Mutating a Minibinder Against a DinB-like Protein

The target was a DinB-like domain-containing protein from Geomicrobium.

Target sequence: MSIETDGLLHATSLNNQLADVIPEERWGGSILEQLGTPSQLFAHLIRVRLVYRSALFSGKVQFPGERVPDDAPVRSLLLSSAERLAEAFLYTEKNRITFDDRTITPVELMQIAVQHEGIHTGQYYVALKQAGYPLPTQWQTDWALT

Starting binder sequence: NKLEAIRALIAFLKRVVEESRSPRDVIERAERYLRENPDLSEEHIAMLRYLIRKARESDDIEEVKGRARRIIARLEDDEAEEEMLEAARQ

Co-folded model of the target and the binder:
Amino acid sequence: MSIETDGLLHATSLNNQLADVIPEERWGGSILEQLGTPSQLFAHLIRVRLVYRSALFSGKVQFPGERVPDDAPVRSLLLSSAERLAEAFLYTEKNRITFDDRTITPVELMQIAVQHEGIHTGQYYVALKQAGYPLPTQWQTDWALT
Amino acid sequence: NKLEAIRALIAFLKRVVEESRSPRDVIERAERYLRENPDLSEEHIAMLRYLIRKARESDDIEEVKGRARRIIARLEDDEAEEEMLEAARQ
Repeated sequence: MSIETDGLLHATSLNNQLADVIPEERWGGSILEQLGTPSQLFAHLIRVRLVYRSALFSGKVQFPGERVPDDAPVRSLLLSSAERLAEAFLYTEKNRITFDDRTITPVELMQIAVQHEGIHTGQYYVALKQAGYPLPTQWQTDWALT
Repeated sequence: NKLEAIRALIAFLKRVVEESRSPRDVIERAERYLRENPDLSEEHIAMLRYLIRKARESDDIEEVKGRARRIIARLEDDEAEEEMLEAARQ
């Protein structure tokens, strides 16, 4: 079974770094009107990562997944949701996963997970630039944005 | 409950690390745990079957115990996280 999860861990770490550059007191307010709030983003990332993780054990992607509690330890869950998703690729015995009306492989699910992270990274690149926040250093290094 | 299941699996795997003398011993112990605990979560079943697969692939008991220790470490993180989540729900 595939063990190539470093790309997924890297993609999730880029989004996790948003918690470091957006001050916590601003997590409840929208940075860009159309994106909702950073708190909503973080809860969404955690929830979707755990939906994909569950699919690696059950064989089916089932949204919306388990709600993240309002008082949850967001920083810890951002880290653990990424690690638990990546490790599930190591443990899974599923070769076929139902996603809506499609059947996909675990590799295809990992590609979907990386793409989902990338969508939010791209959204927040624009939001941070527009609001005048510094980009996480890793984003600048990865994409030669300086 | 989730915490009881996590703690029981940790205790079992710690005994596997401490007492197993061969990869075959690990397989036997893990297969028995699966039979005796039919209500295990899909994740815990997958972890045990992963350990069995690795024990079948290896002649080196210390390598297999290393993999069991990594599973223990993950479960200990899961235990701490579940304790935090239960506290947050209060």

All structures and binding effects described here were predicted by computation, and none was measured.

The first variant, D78E, lengthened an acidic side chain in binder helix 4 that only grazed target R84. In the prediction, the mutant looked like a step backward. E78 formed a salt bridge with R84, ordinarily a favorable interaction, so the contacts did not explain the loss. The starting design remained the template, the best design so far.

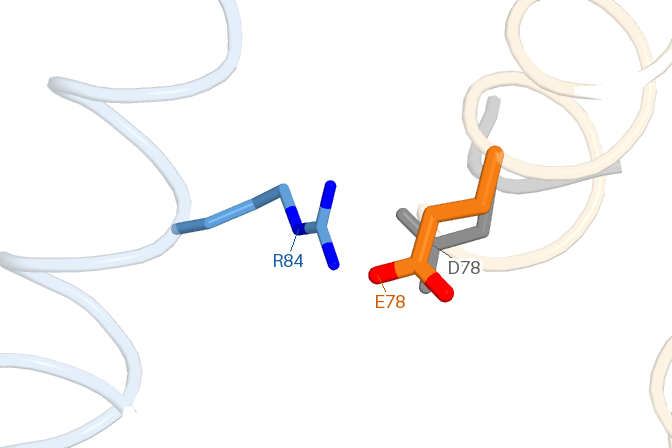
D78E beside target R84, with the old side chain in gray, the new one in orange and the target in blue. Only one of the repeated predictions is pictured each time, with dashes for its possible hydrogen bonds; the discussion ignores those that don't recur across predictions.

A46S+R89W changed a helix 3 alanine that rested against target F57 and Y91, and a helix 4 arginine paired with target E66. The model suggested that affinity was lower than before. S46 touched only F57, while W89 gave up the salt bridge and lay against target P69. Either a hydroxyl beside an aromatic surface or the missing charge pair could have been responsible.

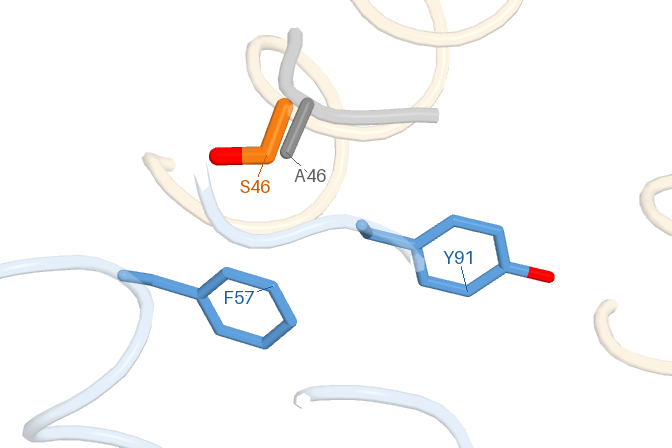
A46S with target F57 and Y91.

S41A removed the hydroxyl from a binder loop residue that had no lasting contact with the target. It was predicted to strengthen binding. A41 made no lasting contact either, but binder R74 and D78 engaged target R84, and binder L85 reached target P69, while helix 3 lost some packing. The benefit was probably indirect, perhaps a small adjustment in how the helices sat. S41A entered the template.

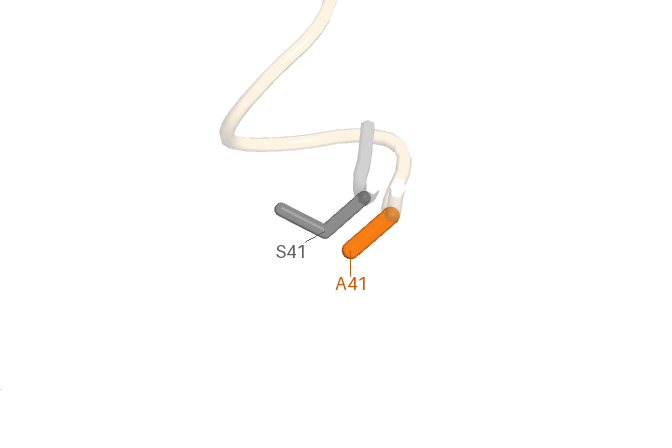
S41A, with no target residue near enough to be drawn.

E42P+E43Q replaced neighboring glutamates in helix 3. E42 had lain against target F57 and S58, and E43 had touched F57 while pairing with target R53. Assessed against the target, the variant showed a large loss in computed affinity. Both new residues retained only F57. Neutralizing position 43 removed a salt bridge, and proline may have disturbed the local backbone, but these effects could not be separated.

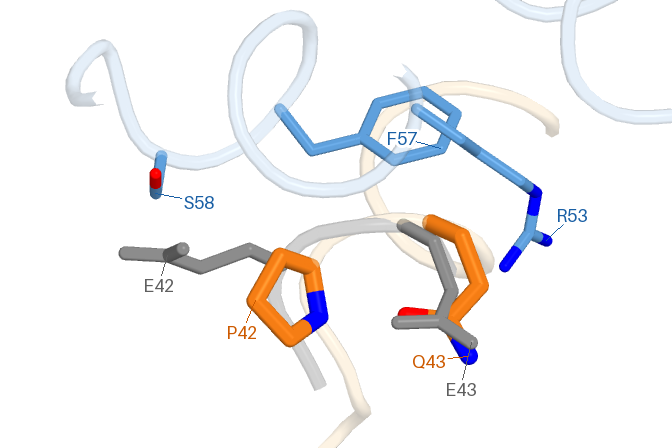
E42P+E43Q with target R53, F57 and S58.

M47L exchanged the helix 3 methionine lying against target Y91 for a branched residue of similar size. Following this mutation, the binder was expected to bind more weakly. L47 still touched Y91, but binder R53 lost its hydrogen bond to the backbone of target L90. The more flexible methionine may have let this stretch of helix settle better.

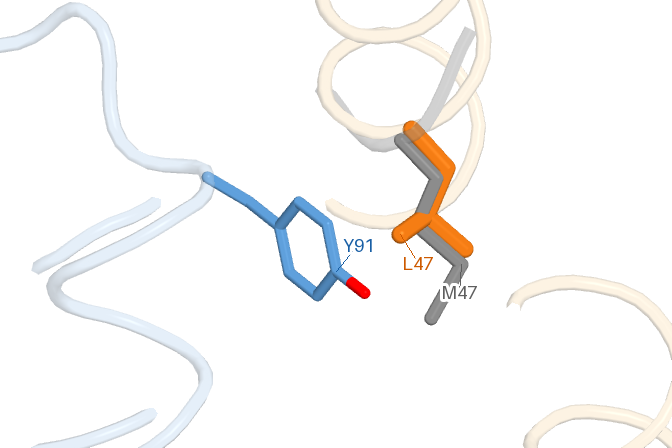
M47L beside target Y91.

R49I+Y50E+D77I+A88L altered helices 3 and 4 together. R49 had paired with target E93, Y50 had covered target L90 and Y91, and A88 had touched target D71, whereas D77 had no regular partner. The mutant looked like a large step backward in the model, which could not place it reliably on the target. Losing both a salt bridge and an aromatic contact was a plausible cause, though no single mutation could be blamed.

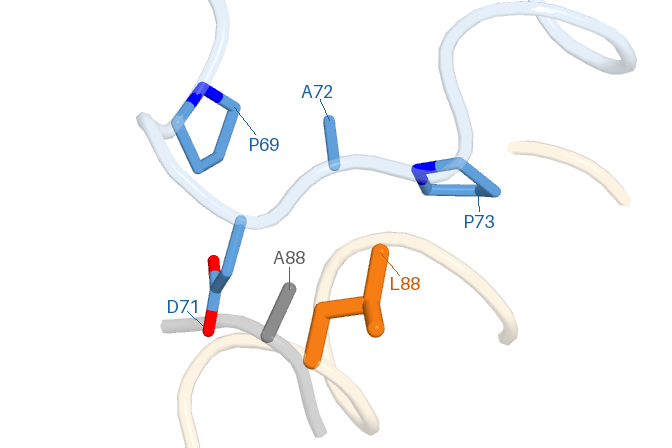
A88L with target P69, D71, A72 and P73.

In R53E+D77T+A88K+R89H, the charge reversal fell on binder R53, which had bonded to the backbone of target L90 and paired with target E93. Binder D77 had been free, A88 had touched target D71, and R89 had brushed target E66 and P69. The model put affinity far lower than before. E53 disengaged, although K88 hydrogen-bonded to the D71 backbone and H89 settled against P69. Those additions apparently could not offset the loss of the arginine's interactions.

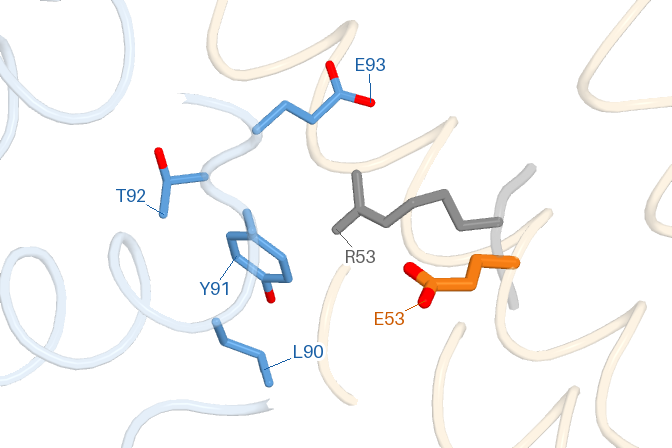
Binder R53E with target L90, Y91, T92 and E93.

E43I changed only the glutamate that paired with target R53 and touched target F57. It was predicted to weaken binding greatly. Isoleucine kept the F57 contact but could not form the salt bridge. Together with the earlier variant containing E43Q, this suggested that packing alone was insufficient here and that the negative charge mattered.

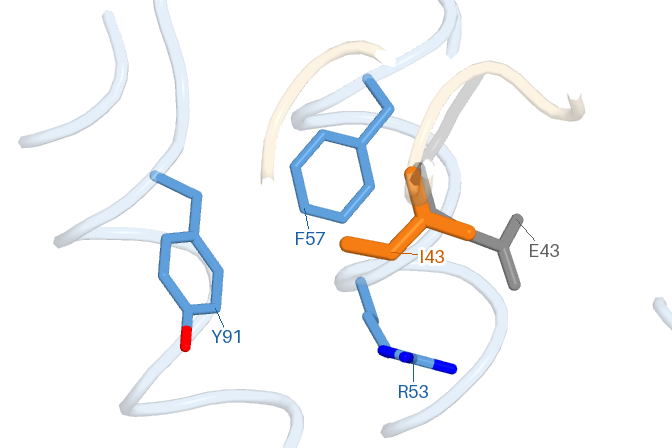
E43I with target R53, F57 and Y91.

A46F+E81P replaced the alanine beside target F57 and a helix 4 glutamate that touched target L77, hydrogen-bonded to S80 and paired with R84. Evaluation of this variant gave a large loss in predicted affinity. The binder shifted, with F46 spreading across target F57 and Y91 through K94, while P81 lost contact and helix 4 let go of target P69 and P73. Proline could have distorted the helix, or the bulky ring could have displaced the binder.

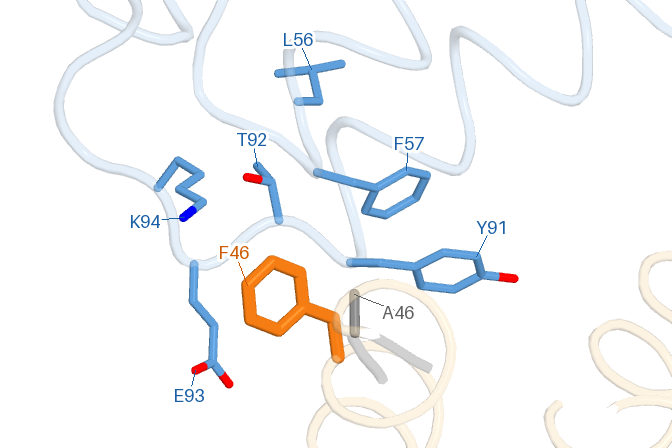
A46F with target L56, F57, Y91, T92, E93 and K94.

A46V+R74A+D77E+L85F included the helix 4 arginine that paired with target E83 and E87. Of the other residues, A46 had touched target F57, L85 had touched target P69, and D77 had lacked a partner. With these mutations, the binder was expected to bind much more weakly. It moved to a different position, where V46 reached target Y91 and F85 reached target E66. A74 hardly met the target, and E77 lay near the like charge of E83. Removing a positive charge from this acidic patch probably contributed, despite new salt bridges elsewhere.

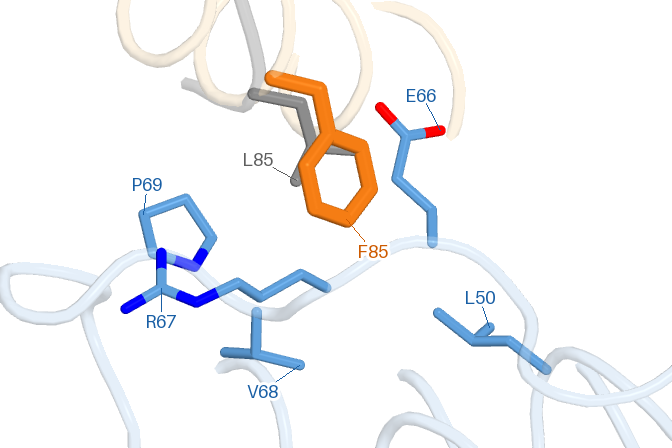
L85F with target L50, E66, R67, V68 and P69, with the old binder superimposed on the new pose.

A46L+R74K enlarged the alanine next to target F57 and substituted lysine for the arginine spanning target E83 and E87. By computation, the mutant was a major setback. No dependable binding arrangement emerged, even though the charge was conserved. Lysine may have been unable to span the acids as arginine's broad guanidinium group did, or leucine may have crowded the aromatic surface.

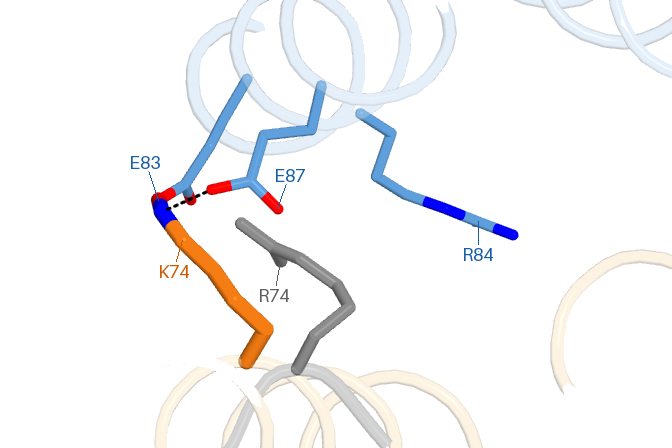
R74K with target E83, R84 and E87.

Y50E+M84Y replaced the tyrosine on target L90 and Y91 and the helix 4 methionine on target P73. The model suggested a steep fall in affinity and found no reliable placement. Both variants containing Y50E had now behaved this way, consistent with a carboxylate being a poor substitute for a ring on a hydrophobic patch near target E93. Neither isolated that mutation, however.

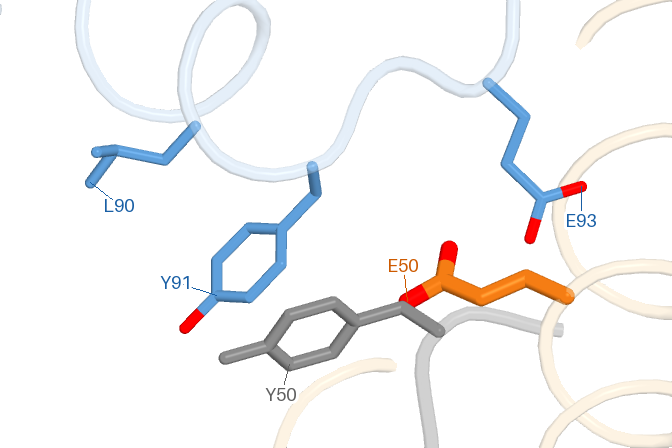
Y50E with target L90, Y91 and E93.

M84I+A88L changed residues near the end of helix 4 that touched target P73 and D71, respectively. The pair was predicted to strengthen binding. I84 maintained the P73 contact, while L88 extended over target P69, D71 and A72. Fuller coverage of this loop by leucine was a likely reason, although isoleucine may also have helped. Both mutations joined S41A in the template. A88L had earlier appeared in a much poorer variant, a reminder that a combination's outcome need not apply to each member.

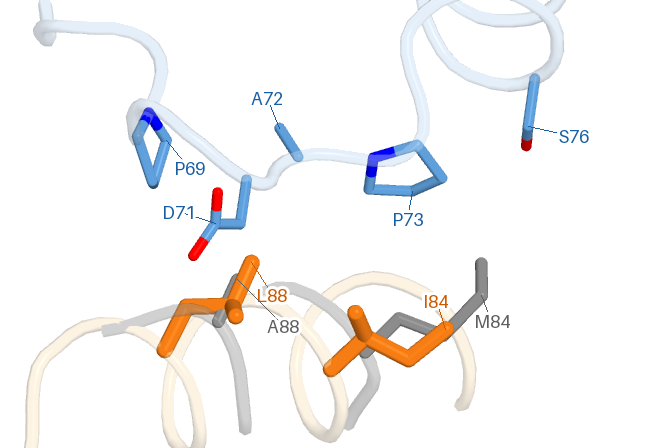
M84I+A88L with target P69, D71, A72, P73 and S76.

E43R+L88F reversed the charge of a glutamate that, in this template, steadily touched only target F57, and enlarged the leucine on target P69, D71 and A72. The variant registered a large loss in computed affinity. It could not be positioned with confidence, so its contacts were unknown. Repulsion between the new arginine and target R53 would fit the earlier results at position 43, though phenylalanine could have added to the cost.

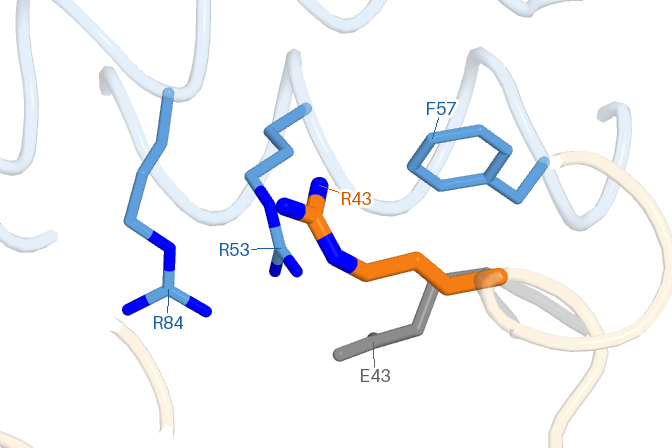
E43R with target R53, F57 and R84.

A11P+L40A+D77K+D78E combined mutations in helix 1 and a loop, where neither old residue had a regular target contact, with a pair in helix 4. There, D77 had grazed target R84 and D78 had formed a salt bridge with it. Following these mutations, the binder was predicted to bind more strongly. E78 paired with both target R53 and R84, while P11, A40 and K77 had no steady partners. Binder K2 gained a salt bridge with target E66, and binder E81 traded its pairing with R84 for a hydrogen bond to target S76. Glutamate's reach may have helped, but D78E alone had been unfavorable in the starting design, so any benefit seemed to depend on the surrounding sequence. All four mutations entered the template.

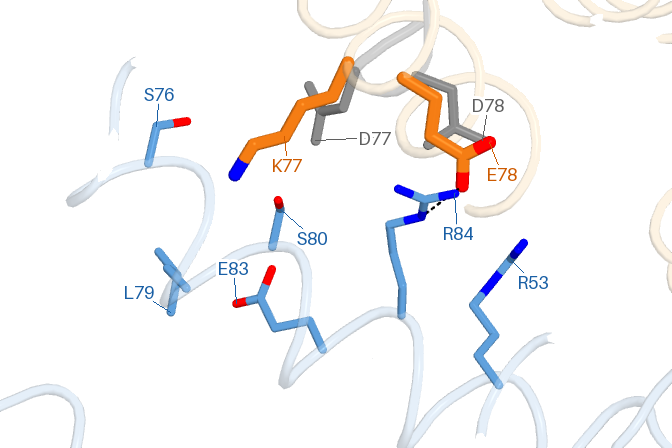
D77K+D78E with target R53, S76, L79, S80, E83 and R84.

L88Y put an aromatic ring in place of the leucine covering target P69, D71 and A72. In the model, this mutant looked like a step backward. Y88 kept that packing and added a hydrogen bond to the D71 backbone, but binder E81 lost its bond to target S76. Accommodating the ring may have compromised the fit farther along the helix.

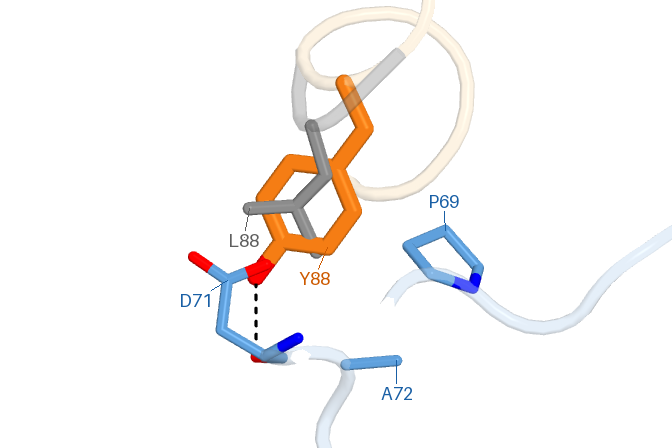
L88Y with target P69, D71 and A72.

E78W+E81Y replaced the glutamate paired with target R53 and R84 and the one that touched target L77 and hydrogen-bonded to S76 and S80. These mutations were predicted to weaken binding sharply. W78 lay against target R84 and E87, and Y81 against the serines, but the glutamates' salt bridges and hydrogen bonds were gone. Aromatic bulk appeared to be a poor exchange for polar pairing on this surface.

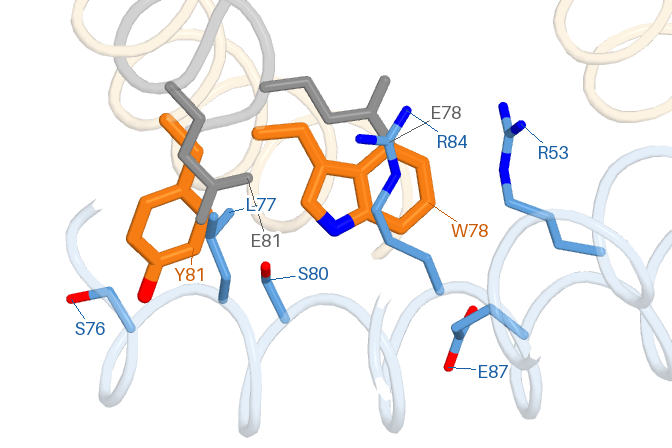
E78W+E81Y with target R53, S76, L77, S80, R84 and E87.

E42V+L88F changed the glutamate against target F57 and S58 and the leucine on the target loop around D71. This variant showed a loss in modelled affinity. V42 only skimmed F57, whereas F88 touched the same residues as leucine had. The shorter reach of valine was a possible cause, although the L88Y result suggested that a ring at position 88 could carry its own cost.

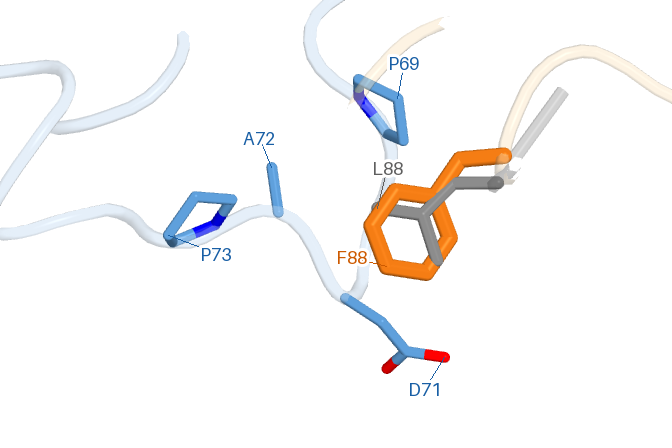
L88F with target P69, D71, A72 and P73.

The best design overall was the template carrying A11P+L40A+S41A+D77K+D78E+M84I+A88L. It was predicted to bind far better than the starting design, and its interface was modelled with confidence.

Final binder sequence: NKLEAIRALIPFLKRVVEESRSPRDVIERAERYLRENPDAAEEHIAMLRYLIRKARESDDIEEVKGRARRIIARLEKEEAEEEILEALRQ

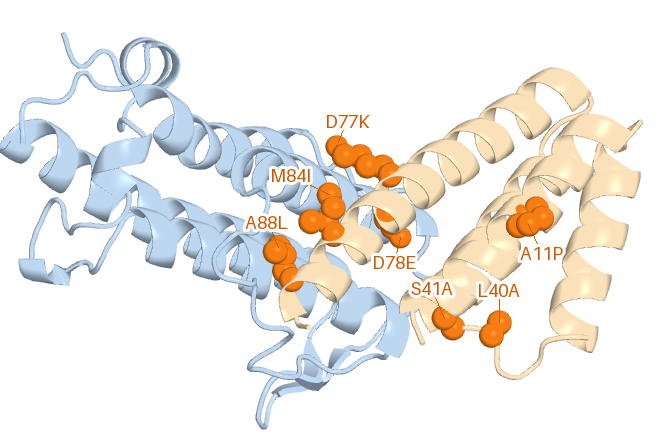
The whole final complex, with the target in pale blue, the binder in pale orange and side chains that differ from the start as orange spheres.

Taken together, the predictions favored a binder that met this target with helices 3 and 4. On helix 3, they favored a small A46, a flexible M47 and an aromatic Y50 against the hydrophobic surface of target F57, L90 and Y91. Charged residues flanked this packing: E42 reached target F57 and S58, an acid at position 43 lay near target R53, and arginines at binder positions 49 and 53 paired with target E93. Single mutations supported the preferences at 43 and 47, while the others rested on combinations.

On helix 4, the predictions favored arginine at 74 for target E83 and E87, glutamate at 81 for target S76 and S80, and, in the final sequence context, glutamate at 78 for target R53 and R84. Toward the helix end, aliphatic I84, L85 and L88 suited the target loop from P69 to P73. Alanine at loop position 41 helped without a direct contact.

The predictions disfavored removing the acid at binder position 43, leucine at 47 and tyrosine at 88. They also went against combinations that enlarged position 46, put an acid at 50 or 53, replaced R74, or placed proline at 81 or aromatic rings at 78 and 81. Added contacts often accompanied weaker predicted binding, particularly when an existing charge pair was sacrificed to make them.